# A nanobody against a DUF6950 protein

The target was a DUF6950 domain-containing protein from Pseudomonadota, and the binder was a 116-residue nanobody.

Target sequence: MNVKKDFVALAEYISANTSTPFEWGKFDCCLAVADALRAMTGHDFAESFRGHYASKRGAAMALRRYGQGTIKDTLNHIFGPFKPRLNTGRGDVVLVHTDIGDALGVCFGGQIWCAAENGLQPLPMRRAICCWSVSCQ

Starting nanobody: QVQLVESGGGLVQPGGRLRLSCAASGFTFSLYSMQWYRQSPGTERELVAAITNDGSYSDYGDSVKGRFTISRDNAKTTVYLEMNSLKPEDTATYYCSARRNFTQYWGRGTQVTVSS

Predicted structure:
């Protein structure tokens, strides 16, 4: 099912968080994207994960306990099968390679916005592995 | 008291143009995104245009892209909608809205009628 997408709210979220420090379990490579989606849609796709981890290892355990084991399988469950990277659109969730390994980003302005140590930072679209359209199942 | 007061509506022929204004008071305007919505009788209210609090990004409903332009002047606490190439289907009551997180304020609306 398609959700209404507020791209002005997404733009404001990104602008407001270009200096937010990275913190596992609060503002990290997955929760920063969930917060972007909450700003854009009003829906918190990571609600079950919040408050349940505070480290990289804890995030991996949370994926097994509250998700489908991996980031990719968890997102396939939430949003349906991933799309090829060339089909990435504004507001899509994107799987990427980053300095800290595989992470999530949100597509906006022809770039992929990902949480890095000192806030959301843009990555070029060629960094995309695959993507998902945001929807409620 | 929060106030959003729309003006600039009226009757215009197809192909014509109008400029709507919305004067805001009673809140910190520069912290709020601004929107224009419209509603015709018997339909749901639909988003026409939206602009970020600092004016750096705007978005439009599909039916008005390329014809309408939203802008804001934070010094005058006013948001605008430039409406070009007007069509009969643009006939509606146009509402100004201000939003920050889950807080949303509404104006009372101004009528735009596009008819020959």
């Amino acid at each position: 099912m398609n959700v209404k997408k507020d791209f002005v709210a997404l733009a404001e979220y990104i602008s407001a968080n270009t200096s937010t420090p990275f913190e596992w379990g609060k503002f990290d490579c997955c929760l920063a994207v969930a917060d972007a989606l909450r700003a854009m849609t009003g829906h918190d796709f990571a609600e079950s994960f919040r408050g349940h981890y505070a480290s990289k290892r804890g995030a991996a355990m949370a994926l097994r306990r509250y998700g489908q084991g991996t980031i990719k399988d968890t997102l396939n469950h939430i949003f349906g099968p991933f799309k090829p990277r060339l089909n990435t659109g504004r507001g899509d969730v994107v799987l990427v390679h980053t300095d800290i390994g595989d992470a999530l980003g949100v597509c906006f302005g022809g770039q992929i916005w990902c949480a890095a140590e000192n806030g959301l930072q843009p990555l070029p679209m060629r960094r995309a592995i695959c993507c998902w359209s945001v929807s409620c199942q | 008291q929060v106030q959003l007061v729309e003006s600039g509506g009226g009757l215009v022929q197809p192909g014509g143009r109008l400029r709507l204004s919305c004067a805001a008071s009673g809140f910190t305007f520069s912290l709020y995104s601004m929107q224009w919505y419209r509603q015709s009788p018997g339909t749901e209210r639909e988003l026409v245009a939206a602009i970020t609090n600092d004016g750096s990004y705007s978005d439009y409903g599909d039916s008005v892209k390329g014809r309408f332009t939203i802008s804001r002047d934070n010094a005058k606490t006013t948001v605008y909608l430039e409406m070009n190439s007007l069509k009969p289907e643009d006939t509606a009551t146009y509402y100004c809205s201000a939003r920050r997180n889950f807080t949303q304020y509404w104006g009372r609306g101004t009528q735009v009628t596009v008819s020959s």

The target's site comprised helical residues Phe7, Val8, Ala11 and Glu12, strand residue Phe108, and loop residues Asp6 and Arg90. Numbering is sequential along each chain and follows no antibody scheme.

All structures were computed, and whether a mutation strengthened, weakened or maintained binding was predicted rather than measured. Each round started from the incumbent, the best design up to that point, and all mutations were in the nanobody.

## The CDR3 periphery

Round 1 introduced p.Asn101Tyr in CDR3, and predicted binding was greatly reduced. Asn101 had made no stable contact with the target, yet the tyrosine variant could not be placed reliably. The loop may have had trouble accommodating a ring, but the contacts offered no explanation.

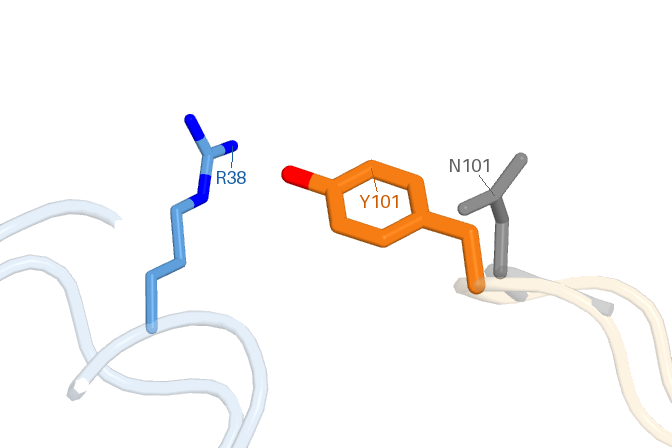
The p.Asn101Tyr mutation with target Arg38, showing the old side chain in gray, the new one in orange and the target in blue. Only one of the repeated predictions is pictured each time, with dashes for its possible hydrogen bonds; the discussion ignores those that don't recur across predictions.

## CDR2 and the target helix

Round 2 combined p.Ser33Gly in CDR1 with p.Ile51Leu and p.Asn53Phe in CDR2, and the variant was predicted to bind worse. Positions 33 and 51 only grazed the target, before and after. Asn53 had made a backbone hydrogen bond to target Glu12, whereas Phe53 lay against target Ser15 in a shifted pose.

Binder Arg99 gained contacts with target Ala9 and Glu12, and binder Asn101 with target Asn17. However, binder Thr52 left target Val8, and binder Asp59 lost both its packing against target Phe7 and its salt bridge to target Arg90. The new CDR3 contacts apparently did not repay those losses.

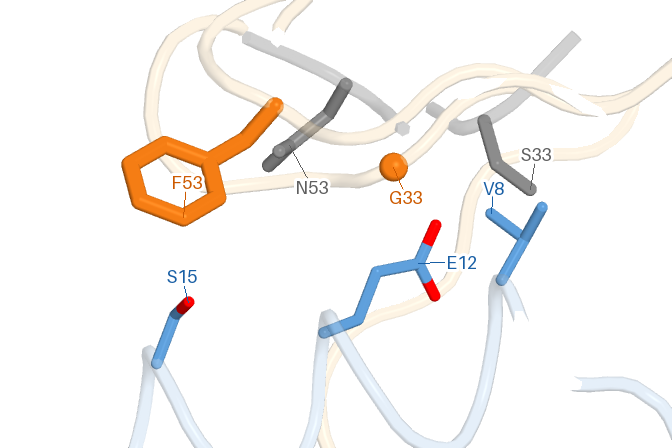
Mutations p.Asn53Phe and p.Ser33Gly with target Val8, Glu12 and Ser15.

In round 3, p.Thr52Gln alone sharply reduced predicted binding. Threonine had rested against target Val8 and Glu12, one helical turn apart, and glutamine gave no dependable pose. A longer, more flexible side chain probably fitted this close approach poorly.

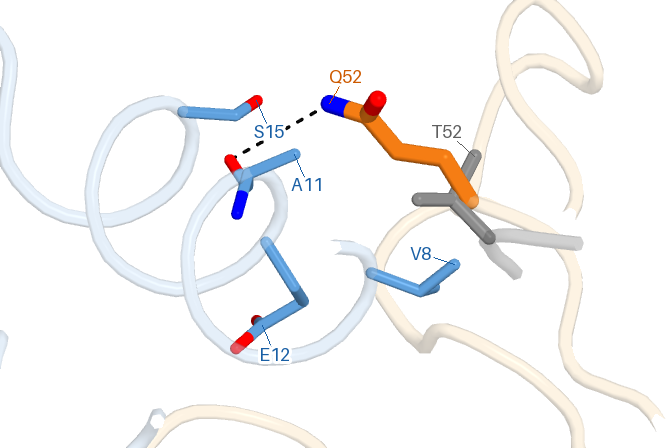
Mutation p.Thr52Gln with target Val8, Ala11, Glu12 and Ser15.

Round 4 paired p.Thr52His with p.Arg99Met, and the result was predicted to bind far worse. An imidazole replaced the compact threonine against the helix, while methionine removed the charge behind Arg99's salt bridge to target Asp6. No credible complex emerged, and either change could have been responsible.

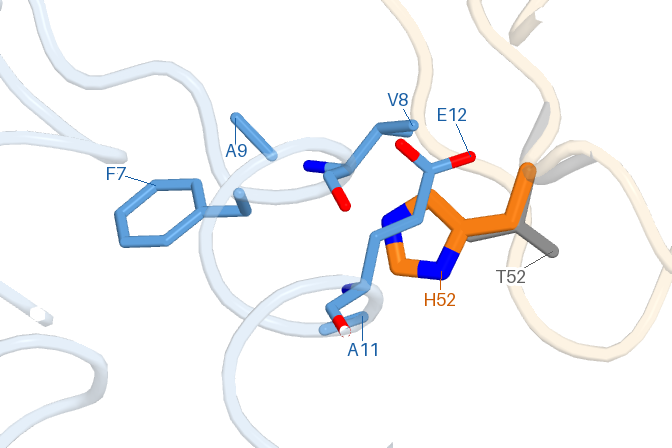
Mutation p.Thr52His, overlaid on the incumbent's pose, with target Phe7, Val8, Ala9, Ala11 and Glu12.

With p.Tyr57Thr in round 5, predicted binding fell steeply. Tyr57 in CDR2 had covered target Phe7, Val8, Ala11 and Phe108 while hydrogen-bonding to target Arg90. Threonine, which left the pose uncertain, was presumably too short to span that hydrophobic patch or carry its hydroxyl to the arginine.

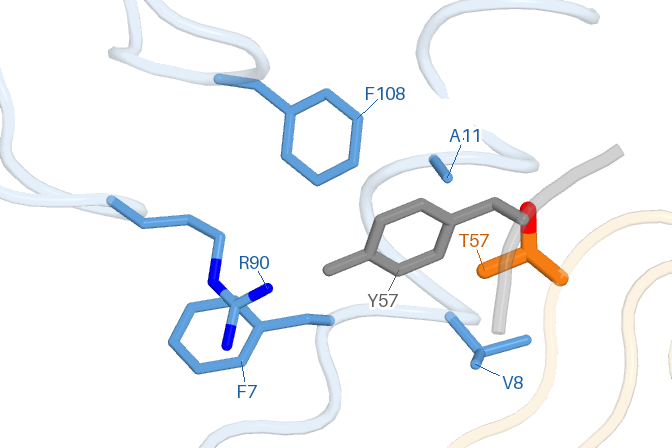
Mutation p.Tyr57Thr with target Phe7, Val8, Ala11, Arg90 and Phe108.

Round 6 made p.Ile51Val, p.Thr52Val and p.Asn53Gly together, and predicted binding was much reduced. The original stretch had met target Val8 and Glu12, but the variant found no convincing position. Losing the threonine hydroxyl or loosening the backbone with glycine might have unsettled CDR2.

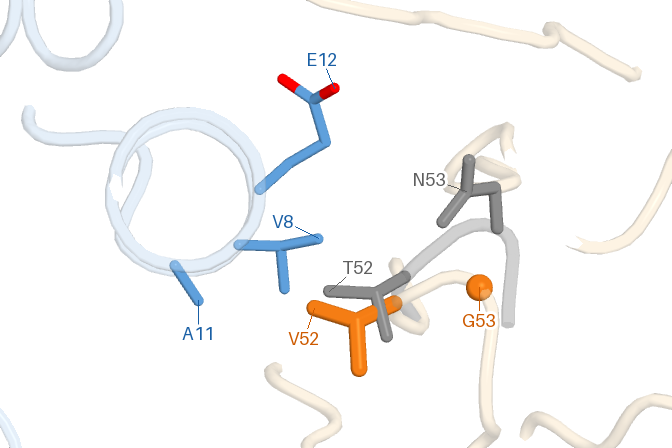
Mutations p.Thr52Val and p.Asn53Gly with target Val8, Ala11 and Glu12.

The round 7 variant, carrying p.Ser33Arg, p.Ala50Tyr and p.Thr52Gly, was predicted to bind far worse. Binder Ala50 and Thr52 had both pressed against target Val8, with Ser33 just brushing it. Adding bulk at two positions while deleting the side chain at the third plausibly spoiled that fit, although the new pose was too uncertain to inspect.

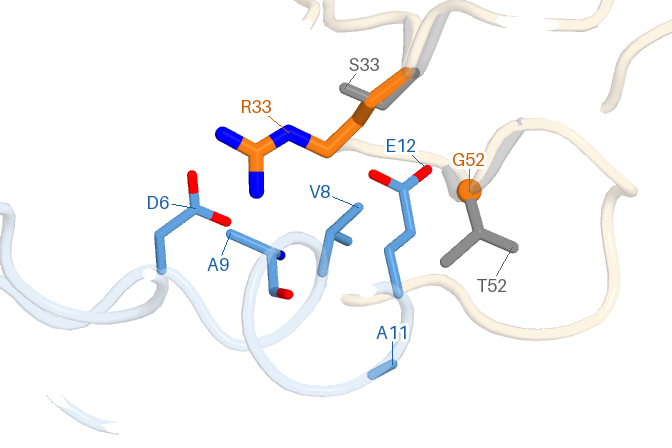
Mutations p.Thr52Gly and p.Ser33Arg, overlaid on the incumbent's pose, with target residues including Asp6, Val8 and Glu12.

## The flanking loops and the central patch

Round 8 tried p.Phe102Glu in CDR3, and predicted binding improved, making this the new incumbent. Neither side chain held a steady contact with the target, but binder Asn53 now also packed against target Glu12. Exchanging a hydrophobic ring for a carboxylate may therefore have acted indirectly, through the way the loops sat.

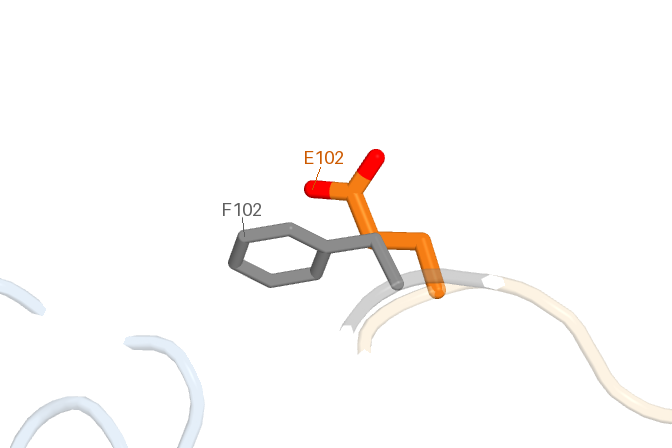
Mutation p.Phe102Glu, with no target residue near enough to draw.

Round 9 added p.Ser33Gly, p.Tyr57Pro and p.Asp59Thr to that design, and predicted binding was severely reduced. Tyr57 and Asp59 had both engaged target Arg90, and the variant had no reliable pose. Proline offered neither an aromatic ring nor a hydroxyl, and threonine no charge, so the hold on both the arginine and the hydrophobic patch probably suffered.

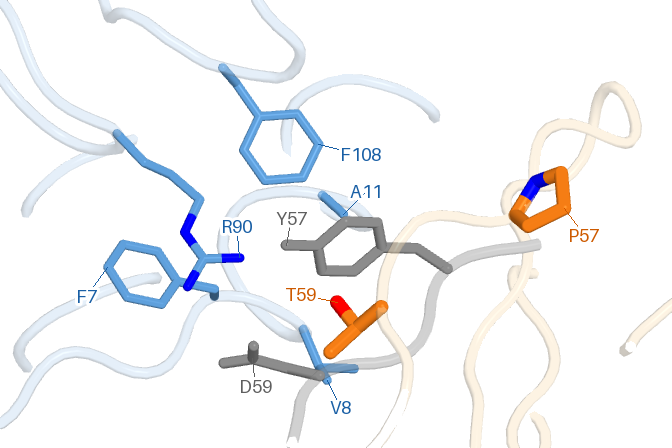
Mutations p.Tyr57Pro and p.Asp59Thr with target Phe7, Val8, Ala11, Arg90 and Phe108.

In round 10, p.Ser33Ala and p.Thr52Ser gave a nanobody predicted to bind much worse. Its placement was unresolved. Serine at 52 kept a hydroxyl but lacked threonine's methyl group, suggesting lost packing against target Val8 and Glu12, though the change at the marginal Ser33 could also have contributed.

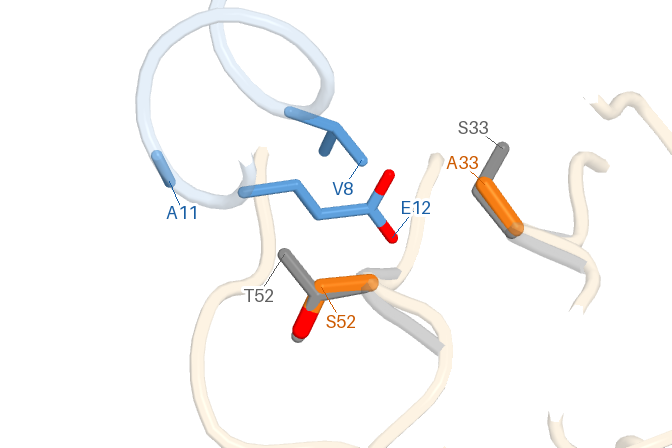
Mutations p.Thr52Ser and p.Ser33Ala, overlaid on the incumbent's pose, with target Val8, Ala11 and Glu12.

Round 11 brought p.Leu31Ala and p.Tyr32Phe in CDR1 together with p.Ser58Ala in CDR2, and the variant was predicted to bind better. All three were carried forward. They trimmed a hydrophobic side chain and removed two hydroxyls, but none of these positions engaged the target consistently, before or after. The contacts did not explain the gain, and no single mutation could be credited.

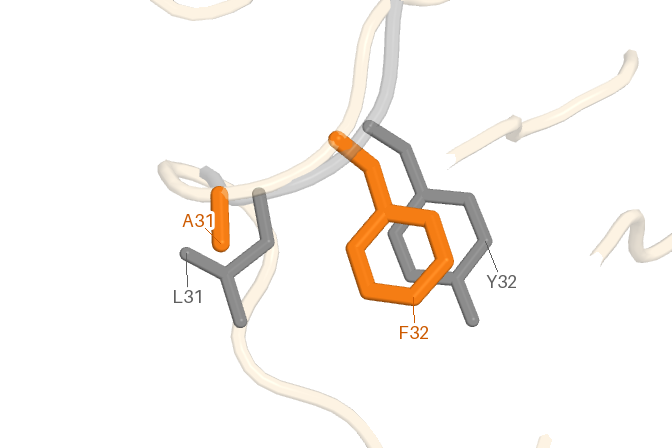
Mutations p.Leu31Ala and p.Tyr32Phe, with no target residue close enough to show.

Round 12 introduced p.Ser33Asp, p.Tyr57Asp and p.Asp59Glu, which greatly reduced predicted binding. No trustworthy pose remained. Although acids might seem to suit target Arg90, Asp57 would have put a charge where tyrosine had covered nonpolar surface, and Asp33 would have approached target Glu12. The longer Glu59 may also have altered the salt bridge geometry.

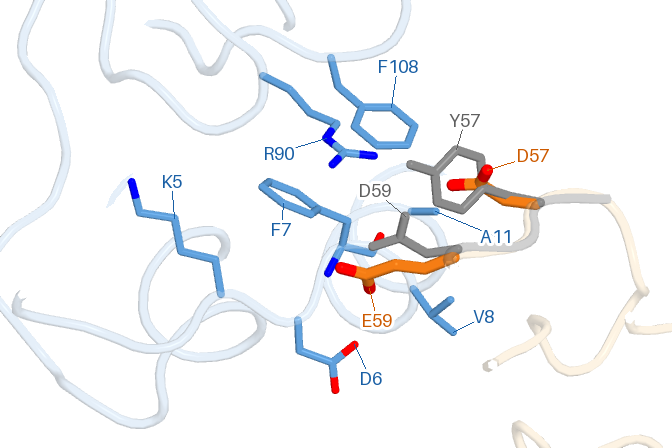
Mutations p.Tyr57Asp and p.Asp59Glu, overlaid on the incumbent's pose, with target residues including Phe7, Val8, Arg90 and Phe108.

## The charged rim

For round 13 the mutations were p.Ile51Phe, p.Asn53Lys and p.Asp59Gln, and the design was predicted to bind far worse. Phe51 still only skimmed target Val8. Lys53 kept the backbone hydrogen bond to target Glu12 but lost the packing there.

Gln59 stayed against target Phe7 and hydrogen-bonded to the backbone of target Lys5 and Phe7, while binder Tyr57 gained packing against target Arg90. The salt bridge to Arg90 was gone, however. Neutral hydrogen bonds may have been a poor substitute for it, though the accompanying mutations left that uncertain.

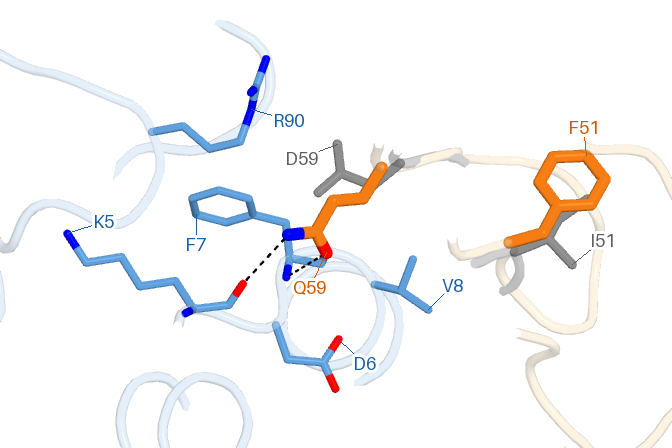
Mutations p.Asp59Gln and p.Ile51Phe with target Lys5, Asp6, Phe7, Val8 and Arg90.

Round 14 changed CDR3 with p.Arg99Lys and p.Asn101Gly, and predicted binding was improved. By then Arg99 no longer held a stable target contact, and Lys99 restored the starting design's salt bridge to target Asp6. Gly101, like the asparagine, had no lasting contact, but its flexibility might have helped position the lysine. Both mutations joined the incumbent, their contributions unseparated.

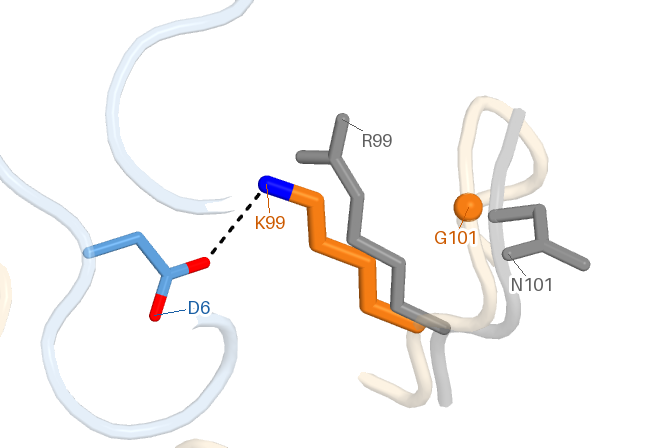
Mutations p.Arg99Lys and p.Asn101Gly with target Asp6.

## Around target Val8

In round 15, p.Ala50Leu strongly reduced predicted binding. Alanine's methyl group had sat directly against target Val8, and the leucine variant could not be placed with confidence. There was probably no room for a larger side chain, even a hydrophobic one.

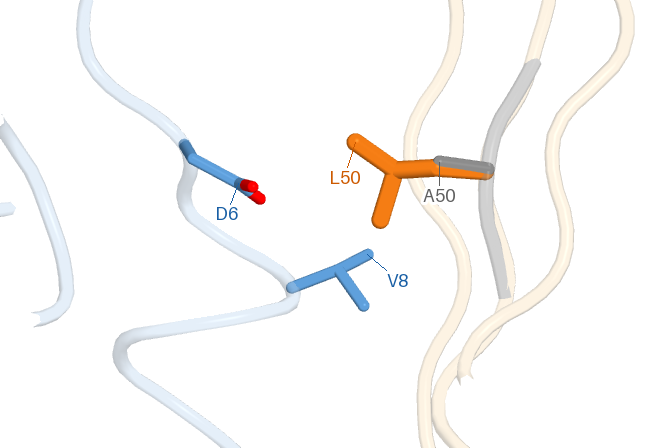
Mutation p.Ala50Leu, overlaid on the incumbent's pose, with target Asp6 and Val8.

Round 16 combined p.Ala50Ser, p.Tyr57Trp and p.Asp59Tyr, and the variant was predicted to bind much worse. Serine added polarity beside target Val8, tryptophan enlarged the ring and removed the hydroxyl, and Tyr59 lacked the charge that had paired with target Arg90. Any of these could have accounted for the poorly defined complex.

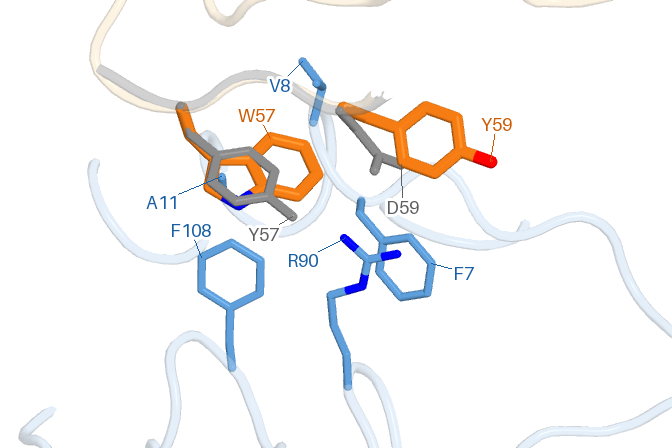
Mutations p.Tyr57Trp and p.Asp59Tyr, overlaid on the incumbent's pose, with target Phe7, Val8, Ala11, Arg90 and Phe108.

With p.Thr52Val and p.Asn53Thr in round 17, predicted binding was greatly reduced. Val52 still lay against target Val8 and Glu12, and Thr53 kept the backbone hydrogen bond to Glu12, losing only the packing. So small a difference hardly explained the drop, though the missing hydroxyl at 52 or new branching at 53 may have affected the loop's shape.

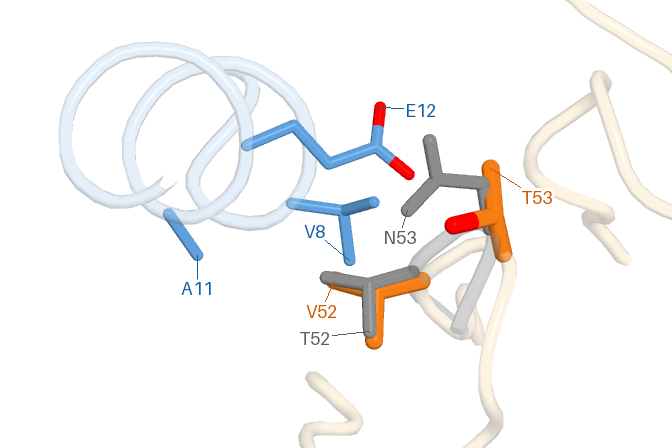
Mutations p.Thr52Val and p.Asn53Thr with target Val8, Ala11 and Glu12.

## The interface as a whole

The best design came from round 14 and carried p.Leu31Ala, p.Tyr32Phe, p.Ser58Ala, p.Arg99Lys, p.Asn101Gly and p.Phe102Glu. It was predicted to bind far better than the starting nanobody, with a confidently modelled interface.

Its sequence: QVQLVESGGGLVQPGGRLRLSCAASGFTFSAFSMQWYRQSPGTERELVAAITNDGSYADYGDSVKGRFTISRDNAKTTVYLEMNSLKPEDTATYYCSAKRGETQYWGRGTQVTVSS

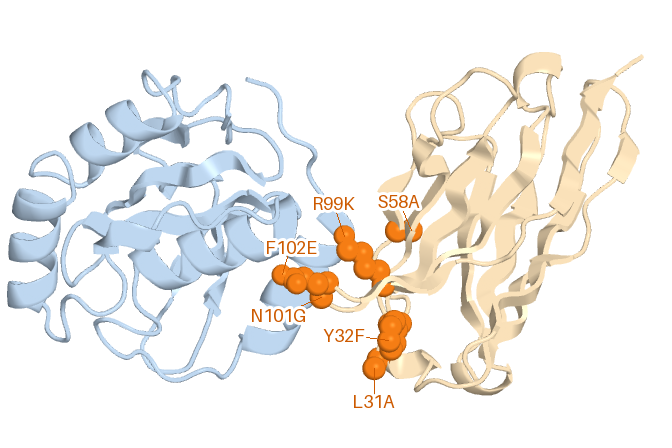
The whole final complex, with the target pale blue, the binder pale orange and side chains that differ from the start as orange spheres.

The predictions favored keeping the binder's CDR2 contacts intact: a small Ala50 against target Val8, a compact Thr52 across Val8 and Glu12, and Asn53 beside Glu12. They favored Tyr57 for covering the target's hydrophobic patch while hydrogen-bonding to its Arg90. At the rim they preferred complementary charges, with binder Asp59 facing target Arg90 and binder Lys99 facing target Asp6.

Single mutations argued against enlarging Ala50, lengthening Thr52, removing the Tyr57 ring or placing tyrosine at 101, whereas the preferences at 53, 59 and 99 rested on combined changes. The predicted gains came from adjusting the periphery while leaving the CDR2 contact residues alone.